Q: The target is a FadR family transcriptional regulator from Brucella intermedia.

Target sequence: METEAARLAALRITRKGLAHLEKMLAQRGSRDELDRETFVARDFAFHEAIVAASGNNALIEVYAFFSASIRESIEATLNGELPEPSDKAHRQIVEAIASGDPDKAGATVRRFMAPLIEELERLLAS

Starting minibinder: MSEFEEILEELKEIIEEFKELAKNKKGNKKKLKIAFLLFEKKVGDKVVEYLAKEKYSQEEFEEIMELMKELYDLFKEVMKK

Folding the sequences together gives this model.
């Protein structure tokens, strides 16, 4: 879902919306800068801000609906159960949205999610 | 069959698969968690693509969300210890 939200965000992003995404990225920081609970909350808030920037109320509701599952995924990356996306990978999403190119934004999020999806598929098949 | 109807049928099939996993005990609870996390990451790319088109009615959205709530209720049972 975040792939489609990022595509819409790139098409709809305003100067204020981009400033908000940059702020949420900065507040997320790195896992080593914050206690675990705070980092999980800020990583969730960053991804939630991308979905909000899409301006699509259905995607916003779906994302909010899955909030507990999304937090569980973040916890799994911190526990080493799933591959953890880098800080650079998070920044690349914001840069892609800022470009205004929906295909670039979508492709960037797809690459961001691919290692997570691949590991989940492997675990399900075993 | 319309795109909306295809999405509903896909969601119903997934719900039945999750129910079957939930009936089988311990080992299937782990698989149900993994399946749900995978579903959230991919959320039927079709479902999300449909919602992103912004061409659904309020009634269509409510039907989709009702089925997704049923899936989530199964997930919440898995997340109980």
């Amino acid at each position: 879902m975040e792939t489609e939200a990022a595509r819409l965000a790139a098409l709809r992003i305003t100067r204020k919306g981009l400033a908000h995404l940059e702020k949420m990225l900065a507040q997320r920081g790195s896992r080593d800068e914050l206690d675990r609970e705070t980092f999980v909350a800020r990583d969730f808030a960053f991804h939630e801000a991308i979905v909000a920037a899409s301006g699509n109320n259905a995607l916003i509701e779906v994302y909010a609906f899955f909030s507990a599952s999304i937090r569980e995924s973040i916890e799994a990356t911190l526990n080493g159960e799933l591959p953890e996306p880098s800080d650079k990978a998070h920044r690349q999403i914001v840069e892609a949205i800022a470009s205004g190119d929906p295909d670039k934004a979508g492709a960037t999020v797809r690459r961001f999610m691919a290692p997570l999806i691949e590991e989940l598929e492997r675990l399900l098949a075993s | 069959m319309s795109e909306f109807e295809e999405i509903l049928e896909e969601l119903k099939e997934i719900i039945e698969e999750f129910k079957e996993l939930a009936k089988n005990k311990k080992g299937n609870k782990k698989k149900l968690k993994i399946a749900f996390l995978l579903f959230e990451k991919k959320v039927g790319d079709k479902v999300v693509e449909y919602l992103a088109k912004e061409k659904y009615s309020q009634e269509e959205f409510e039907e989709i969300m009702e089925l997704m709530k049923e899936l989530y209720d199964l997930f919440k049972e898995v997340m109980k210890k």

A: All structures and binding outcomes here are predictions, with no measured affinities behind them.

Q: The first design makes the binder mutations K41→F + Y56→V. K41 hydrogen-bonds to target S73 and touches I117, while Y56 rests on target A58. What happens?

A: Predicted binding is about unchanged, so the start remains the current lead. F41 lies against target S73, M113, I117 and L120, while V56 loses steady contact. The added packing may offset what is lost.

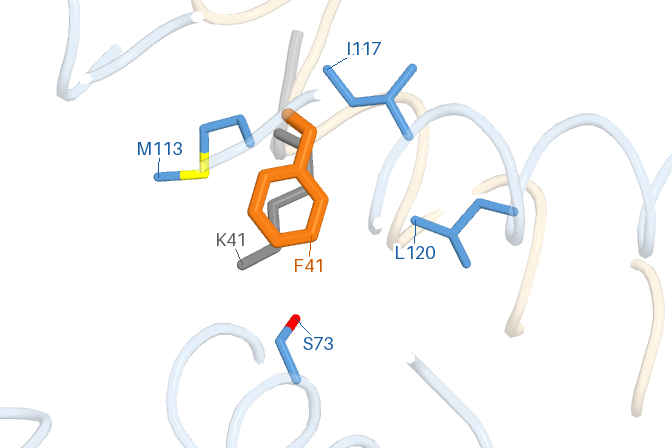
K41→F beside target S73, M113, I117 and L120, with old side chains gray, new ones orange and target residues blue. Throughout, dashed lines are the polar contacts of just the one model drawn; some don't hold up in repeat predictions, and the text doesn't count them.

Q: What about K31→H + E54→H? K31 hydrogen-bonds to the backbone of target S126. E54 forms a salt bridge with target R12 and a hydrogen bond with N56.

A: The prediction hardly moves. H31 only grazes the target's C-terminus, and H54 finds no steady partner. The contacts don't explain why these losses are tolerated.

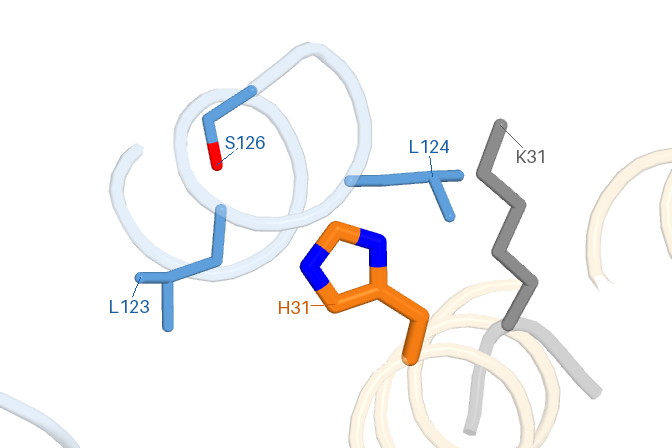
K31→H near target L123, L124 and S126.

Q: And K31→R + L37→P? K31 has that backbone bond, and L37 lies against target S69, E72 and L120.

A: Computed binding stays level. R31 bonds to the backbone of target L124 and S126, perhaps compensating for P37, which scarcely reaches L120.

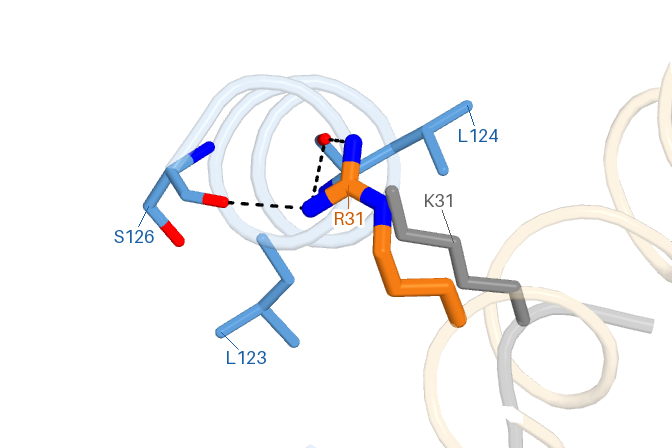
K31→R near target L123, L124 and S126.

Q: Next is L37→F + L51→F. L37 has those same contacts; L51 touches target A58 and bonds to N56 through its own backbone.

A: This design is predicted to bind more tightly and becomes the current lead. F37 covers target E72, S73 and L120, while F51 keeps the leucine's contacts and adds V62. Either ring, or both, may bury more nonpolar surface.

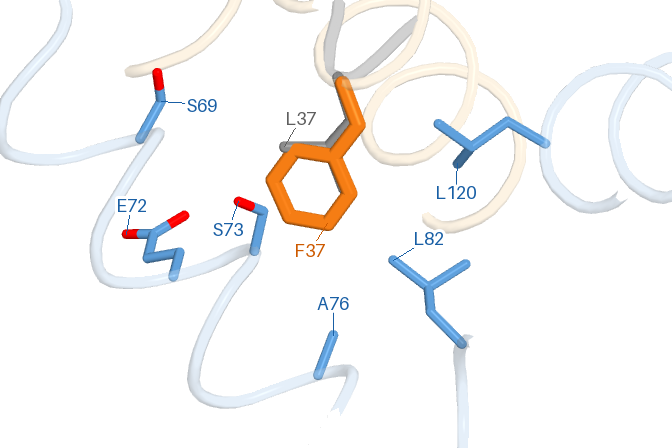
L37→F among target S69, E72, S73, A76, L82 and L120.

Q: How does L38→I + F61→E fare? L38 sits against target L120 and E121, and F61 against target A58 and E61.

A: It brings a large predicted loss. I38 keeps its neighbors and adds target L124. The likelier cause is the binder's new E61, which replaces a packed ring with a negative charge beside the target's own E61.

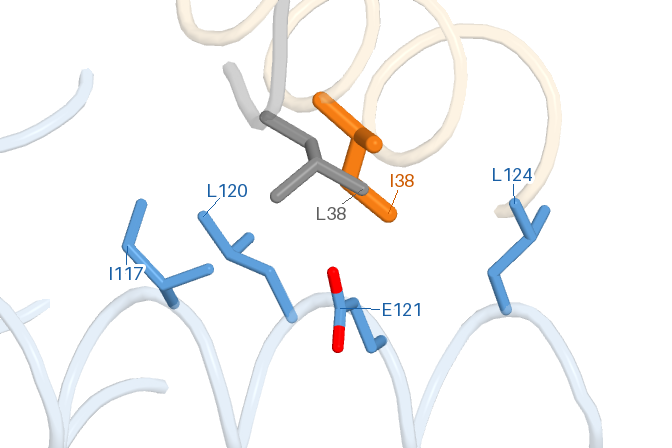
L38→I beside target I117, L120, E121 and L124.

Q: Consider F37→W + E40→Q. F37 touches target E72, S73 and L120; E40 touches target F66 and I70.

A: There is no clear predicted change. W37 extends to target A76 and L82, while Q40 keeps F66, leaves I70 and hydrogen-bonds to S69. A bigger ring and a neutral amide both seem tolerated.

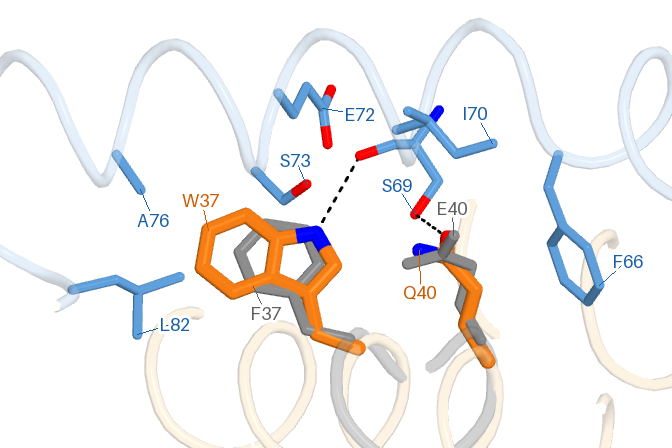
F37→W + E40→Q with target F66, S69, I70, E72, S73, A76 and L82.

Q: What of E40→D + E54→R? E40 lies on target F66 and I70, and E54 pairs with target R12 and N56.

A: Computed binding goes down. The shorter D40 keeps only F66, and R54 has no steady contact. Reduced reach at 40 could contribute, as could a positive charge near target R12.

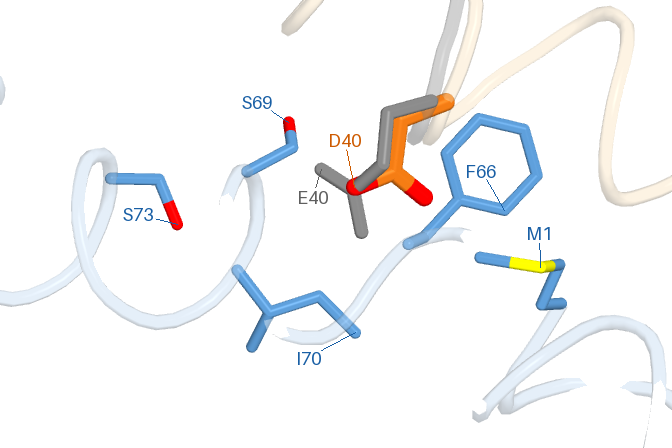
E40→D near target M1, F66, S69, I70 and S73.

Q: Now K41→R + K42→D. K41 bonds to target S73, both lysines touch target I117, and K42 forms a salt bridge with E121.

A: The pair comes out behind in the prediction. R41 retains the lysine's contacts and adds target M113, but D42 loses both partners. That points to the charge reversal near target E121, though it isn't tested alone.

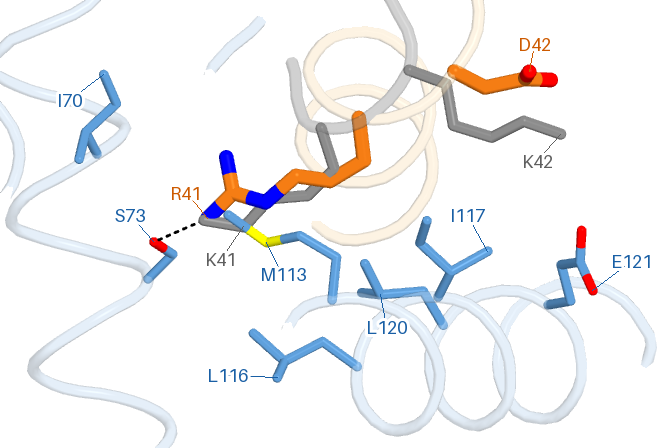
K41→R + K42→D with target I70, S73, M113, L116, I117, L120 and E121.

Q: And K33→R + V48→A? In the current lead, K33 pairs with target E81, and V48 touches target M1, E4 and L59.

A: A predicted gain makes this the current lead. R33 keeps the salt bridge, and A48 keeps M1 and E4 but leaves L59. Binder L21 and V47 now reach target L124 and V62, respectively. The smaller alanine may let the helix settle differently, but the cause is unclear.

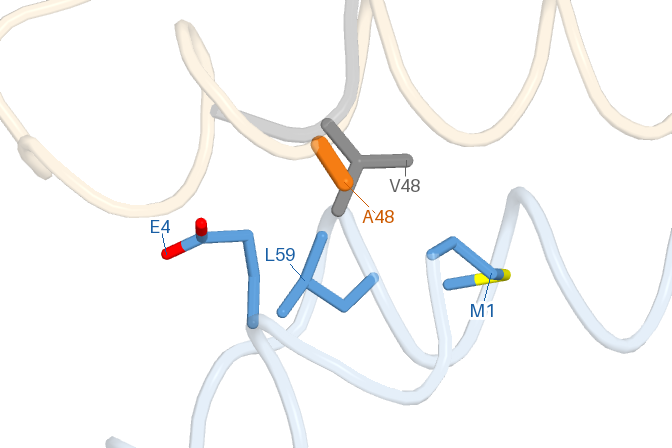
V48→A beside target M1, E4 and L59.

Q: What follows from L38→Y + E54→W? L38 touches target L120 and E121, while E54 holds target R12 and N56.

A: The design is predicted to bind more weakly. Y38 adds a hydrogen bond to target E121 and reaches L124, but binder L21 and A35 lose their hold on L124. W54 merely leans on target N56. Crowding at 38 or the missing polar contacts at 54 could be responsible.

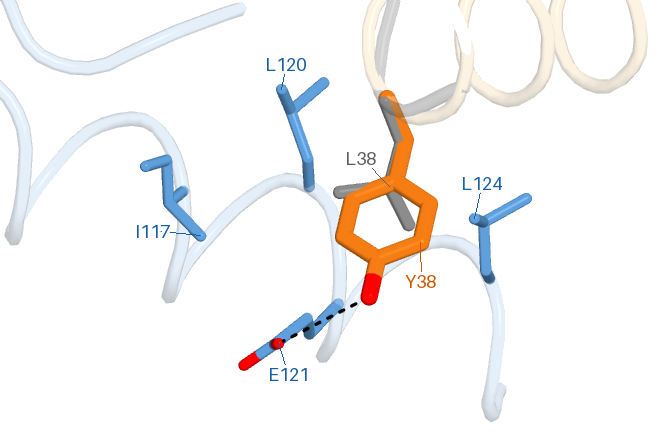
L38→Y beside target I117, L120, E121 and L124.

Q: Take F51→N + M68→F. F51 rests on target A58 and V62, with its backbone bond to N56. M68 touches target V62, F65 and F66.

A: Computed binding drops sharply. F68 keeps the same neighbors, whereas N51 bonds to target N56 but gives up the packing. A polar amide probably suits that nonpolar patch poorly, although the stiffer F68 may also cost something.

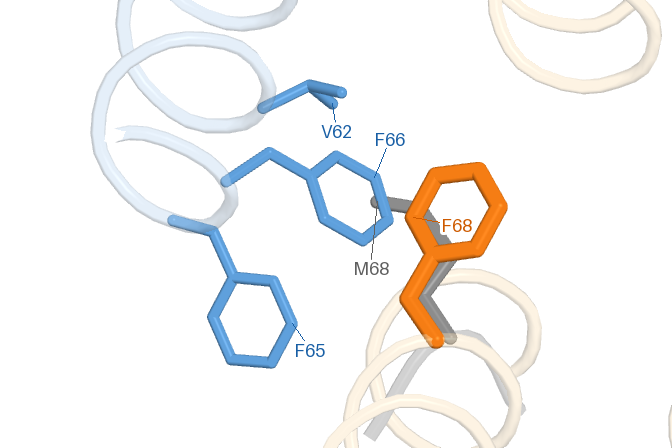
M68→F against target V62, F65 and F66.

Q: How about E40→D + F51→Y? E40 now touches target F66 and bonds to S69; F51 has the contacts just described.

A: This falls far behind in the prediction. D40 only brushes the target. Y51 still covers target A58 and V62 but loses the backbone bond to N56. Aspartate again looks too short, and the added hydroxyl may be awkward to bury.

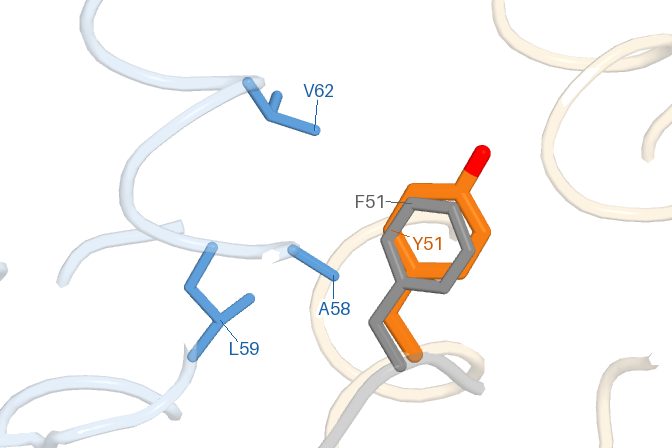
F51→Y beside target A58, L59 and V62.

Q: Then E54→H + F61→Y? E54 pairs with target R12 and N56, and F61 lies on target A58 and E61.

A: The result is a predicted loss. H54 has no steady contact, and Y61 stays on A58 and hydrogen-bonds to target E61. Since H54 was tolerated earlier, the hydroxyl is a suspect, but the surrounding sequence differs too.

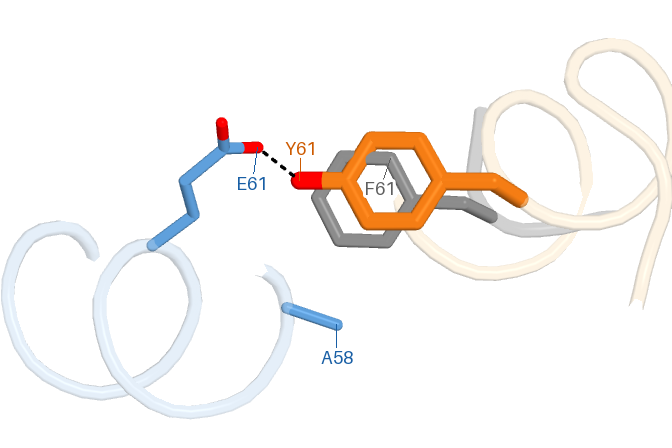
F61→Y beside target A58 and E61.

Q: What about K30→R + D45→K? K30 has no steady partner, and D45 bonds to the backbone of target M1.

A: Predicted binding is much the same. R30 skims target E81 and L123, and K45 hardly reaches M1, suggesting both positions are peripheral.

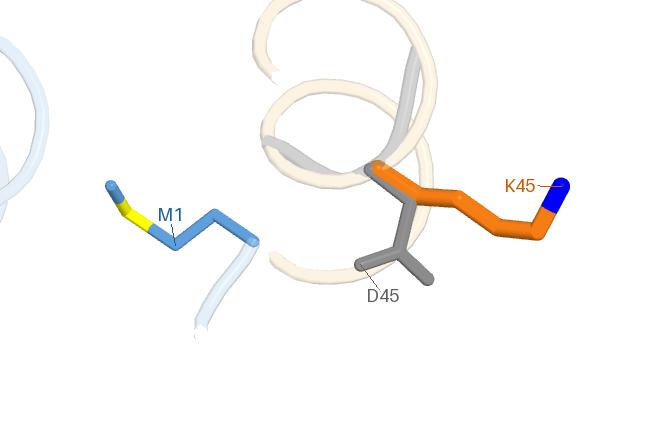
D45→K near target M1.

Q: And K41→I + F51→V? K41 has no steady contact in the current lead. F51 covers target A58 and V62 and keeps its backbone bond to N56.

A: It comes out ahead in the prediction and becomes the current lead. I41 nestles against target M113 and I117. V51 keeps N56 and A58 and reaches L59, while binder F61 picks up target V62. Both compact side chains plausibly suit their nonpolar surroundings, though neither can take sole credit.

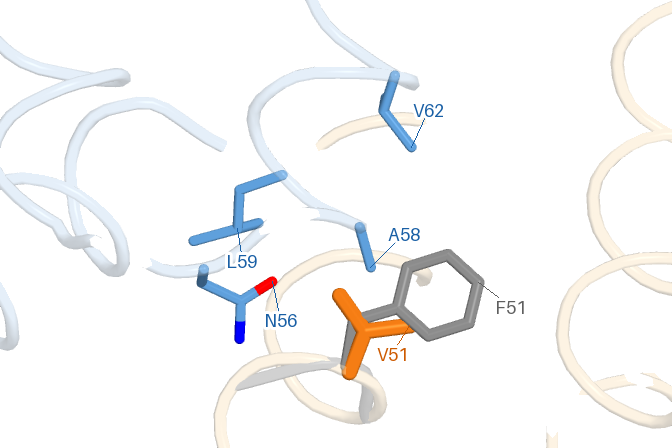
F51→V among target N56, A58, L59 and V62.

Q: What does R33→P + Y56→E do? R33 now only brushes target E72, and Y56 rests on target A58.

A: Binding is predicted to be much weaker. P33 just grazes target A76, and E56 slips off A58. Proline might disturb the helix, or the new charge might be unwelcome. Yet proline at 37 and lost packing at 56 were tolerated earlier, so the contacts don't settle it.

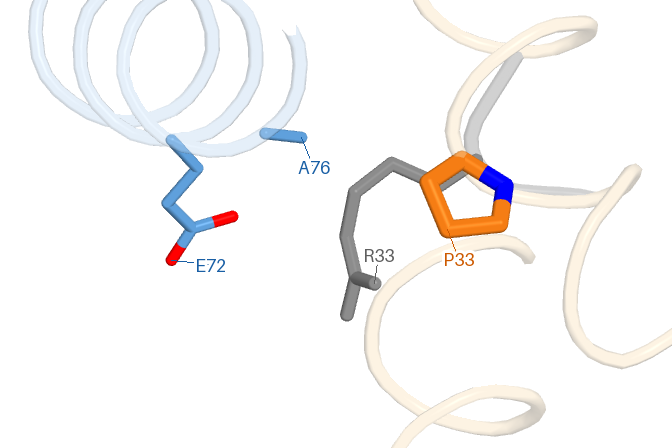
R33→P near target E72 and A76.

Q: Which design is best overall?

A: The one carrying K33→R + L37→F + K41→I + V48→A + L51→V. It is predicted to bind much more tightly than the start, with a confidently modelled interface.

Final sequence: MSEFEEILEELKEIIEEFKELAKNKKGNKKKLRIAFFLFEIKVGDKVAEYVAKEKYSQEEFEEIMELMKELYDLFKEVMKK

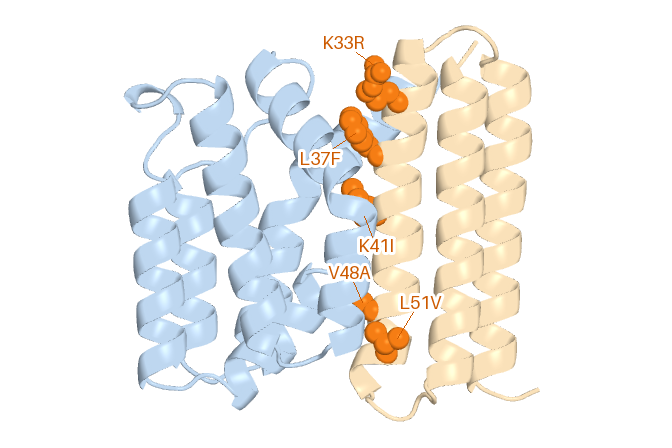
The final complex, with the target pale blue, the binder pale orange and changed side chains as orange spheres.

Q: What does this target want from a binder?

A: The predictions favor nonpolar packing along the binder's second and third helices, with the caution that every mutation came paired. On the second, aromatic F37, together with I34, L38 and I41, covers the patch around target M113, I117 and L120. Position 40 suits glutamate or glutamine, long enough to meet target F66 and S69. Alanine fits at 48, and a hydrophobic residue at 51 sits on target A58 while its backbone bonds to N56.

In the loop, glutamate at 54 complements target R12, though one design tolerates its loss. On the third helix, F61 covers target A58 and V62, while M65, M68, K69 and Y72 surround target F65.

The predictions argue against polar groups at 51 or 61, aspartate at 40, and acidic residues facing target E61 or E121. Replacing L38, or combining proline at 33 with glutamate at 56, also looks risky.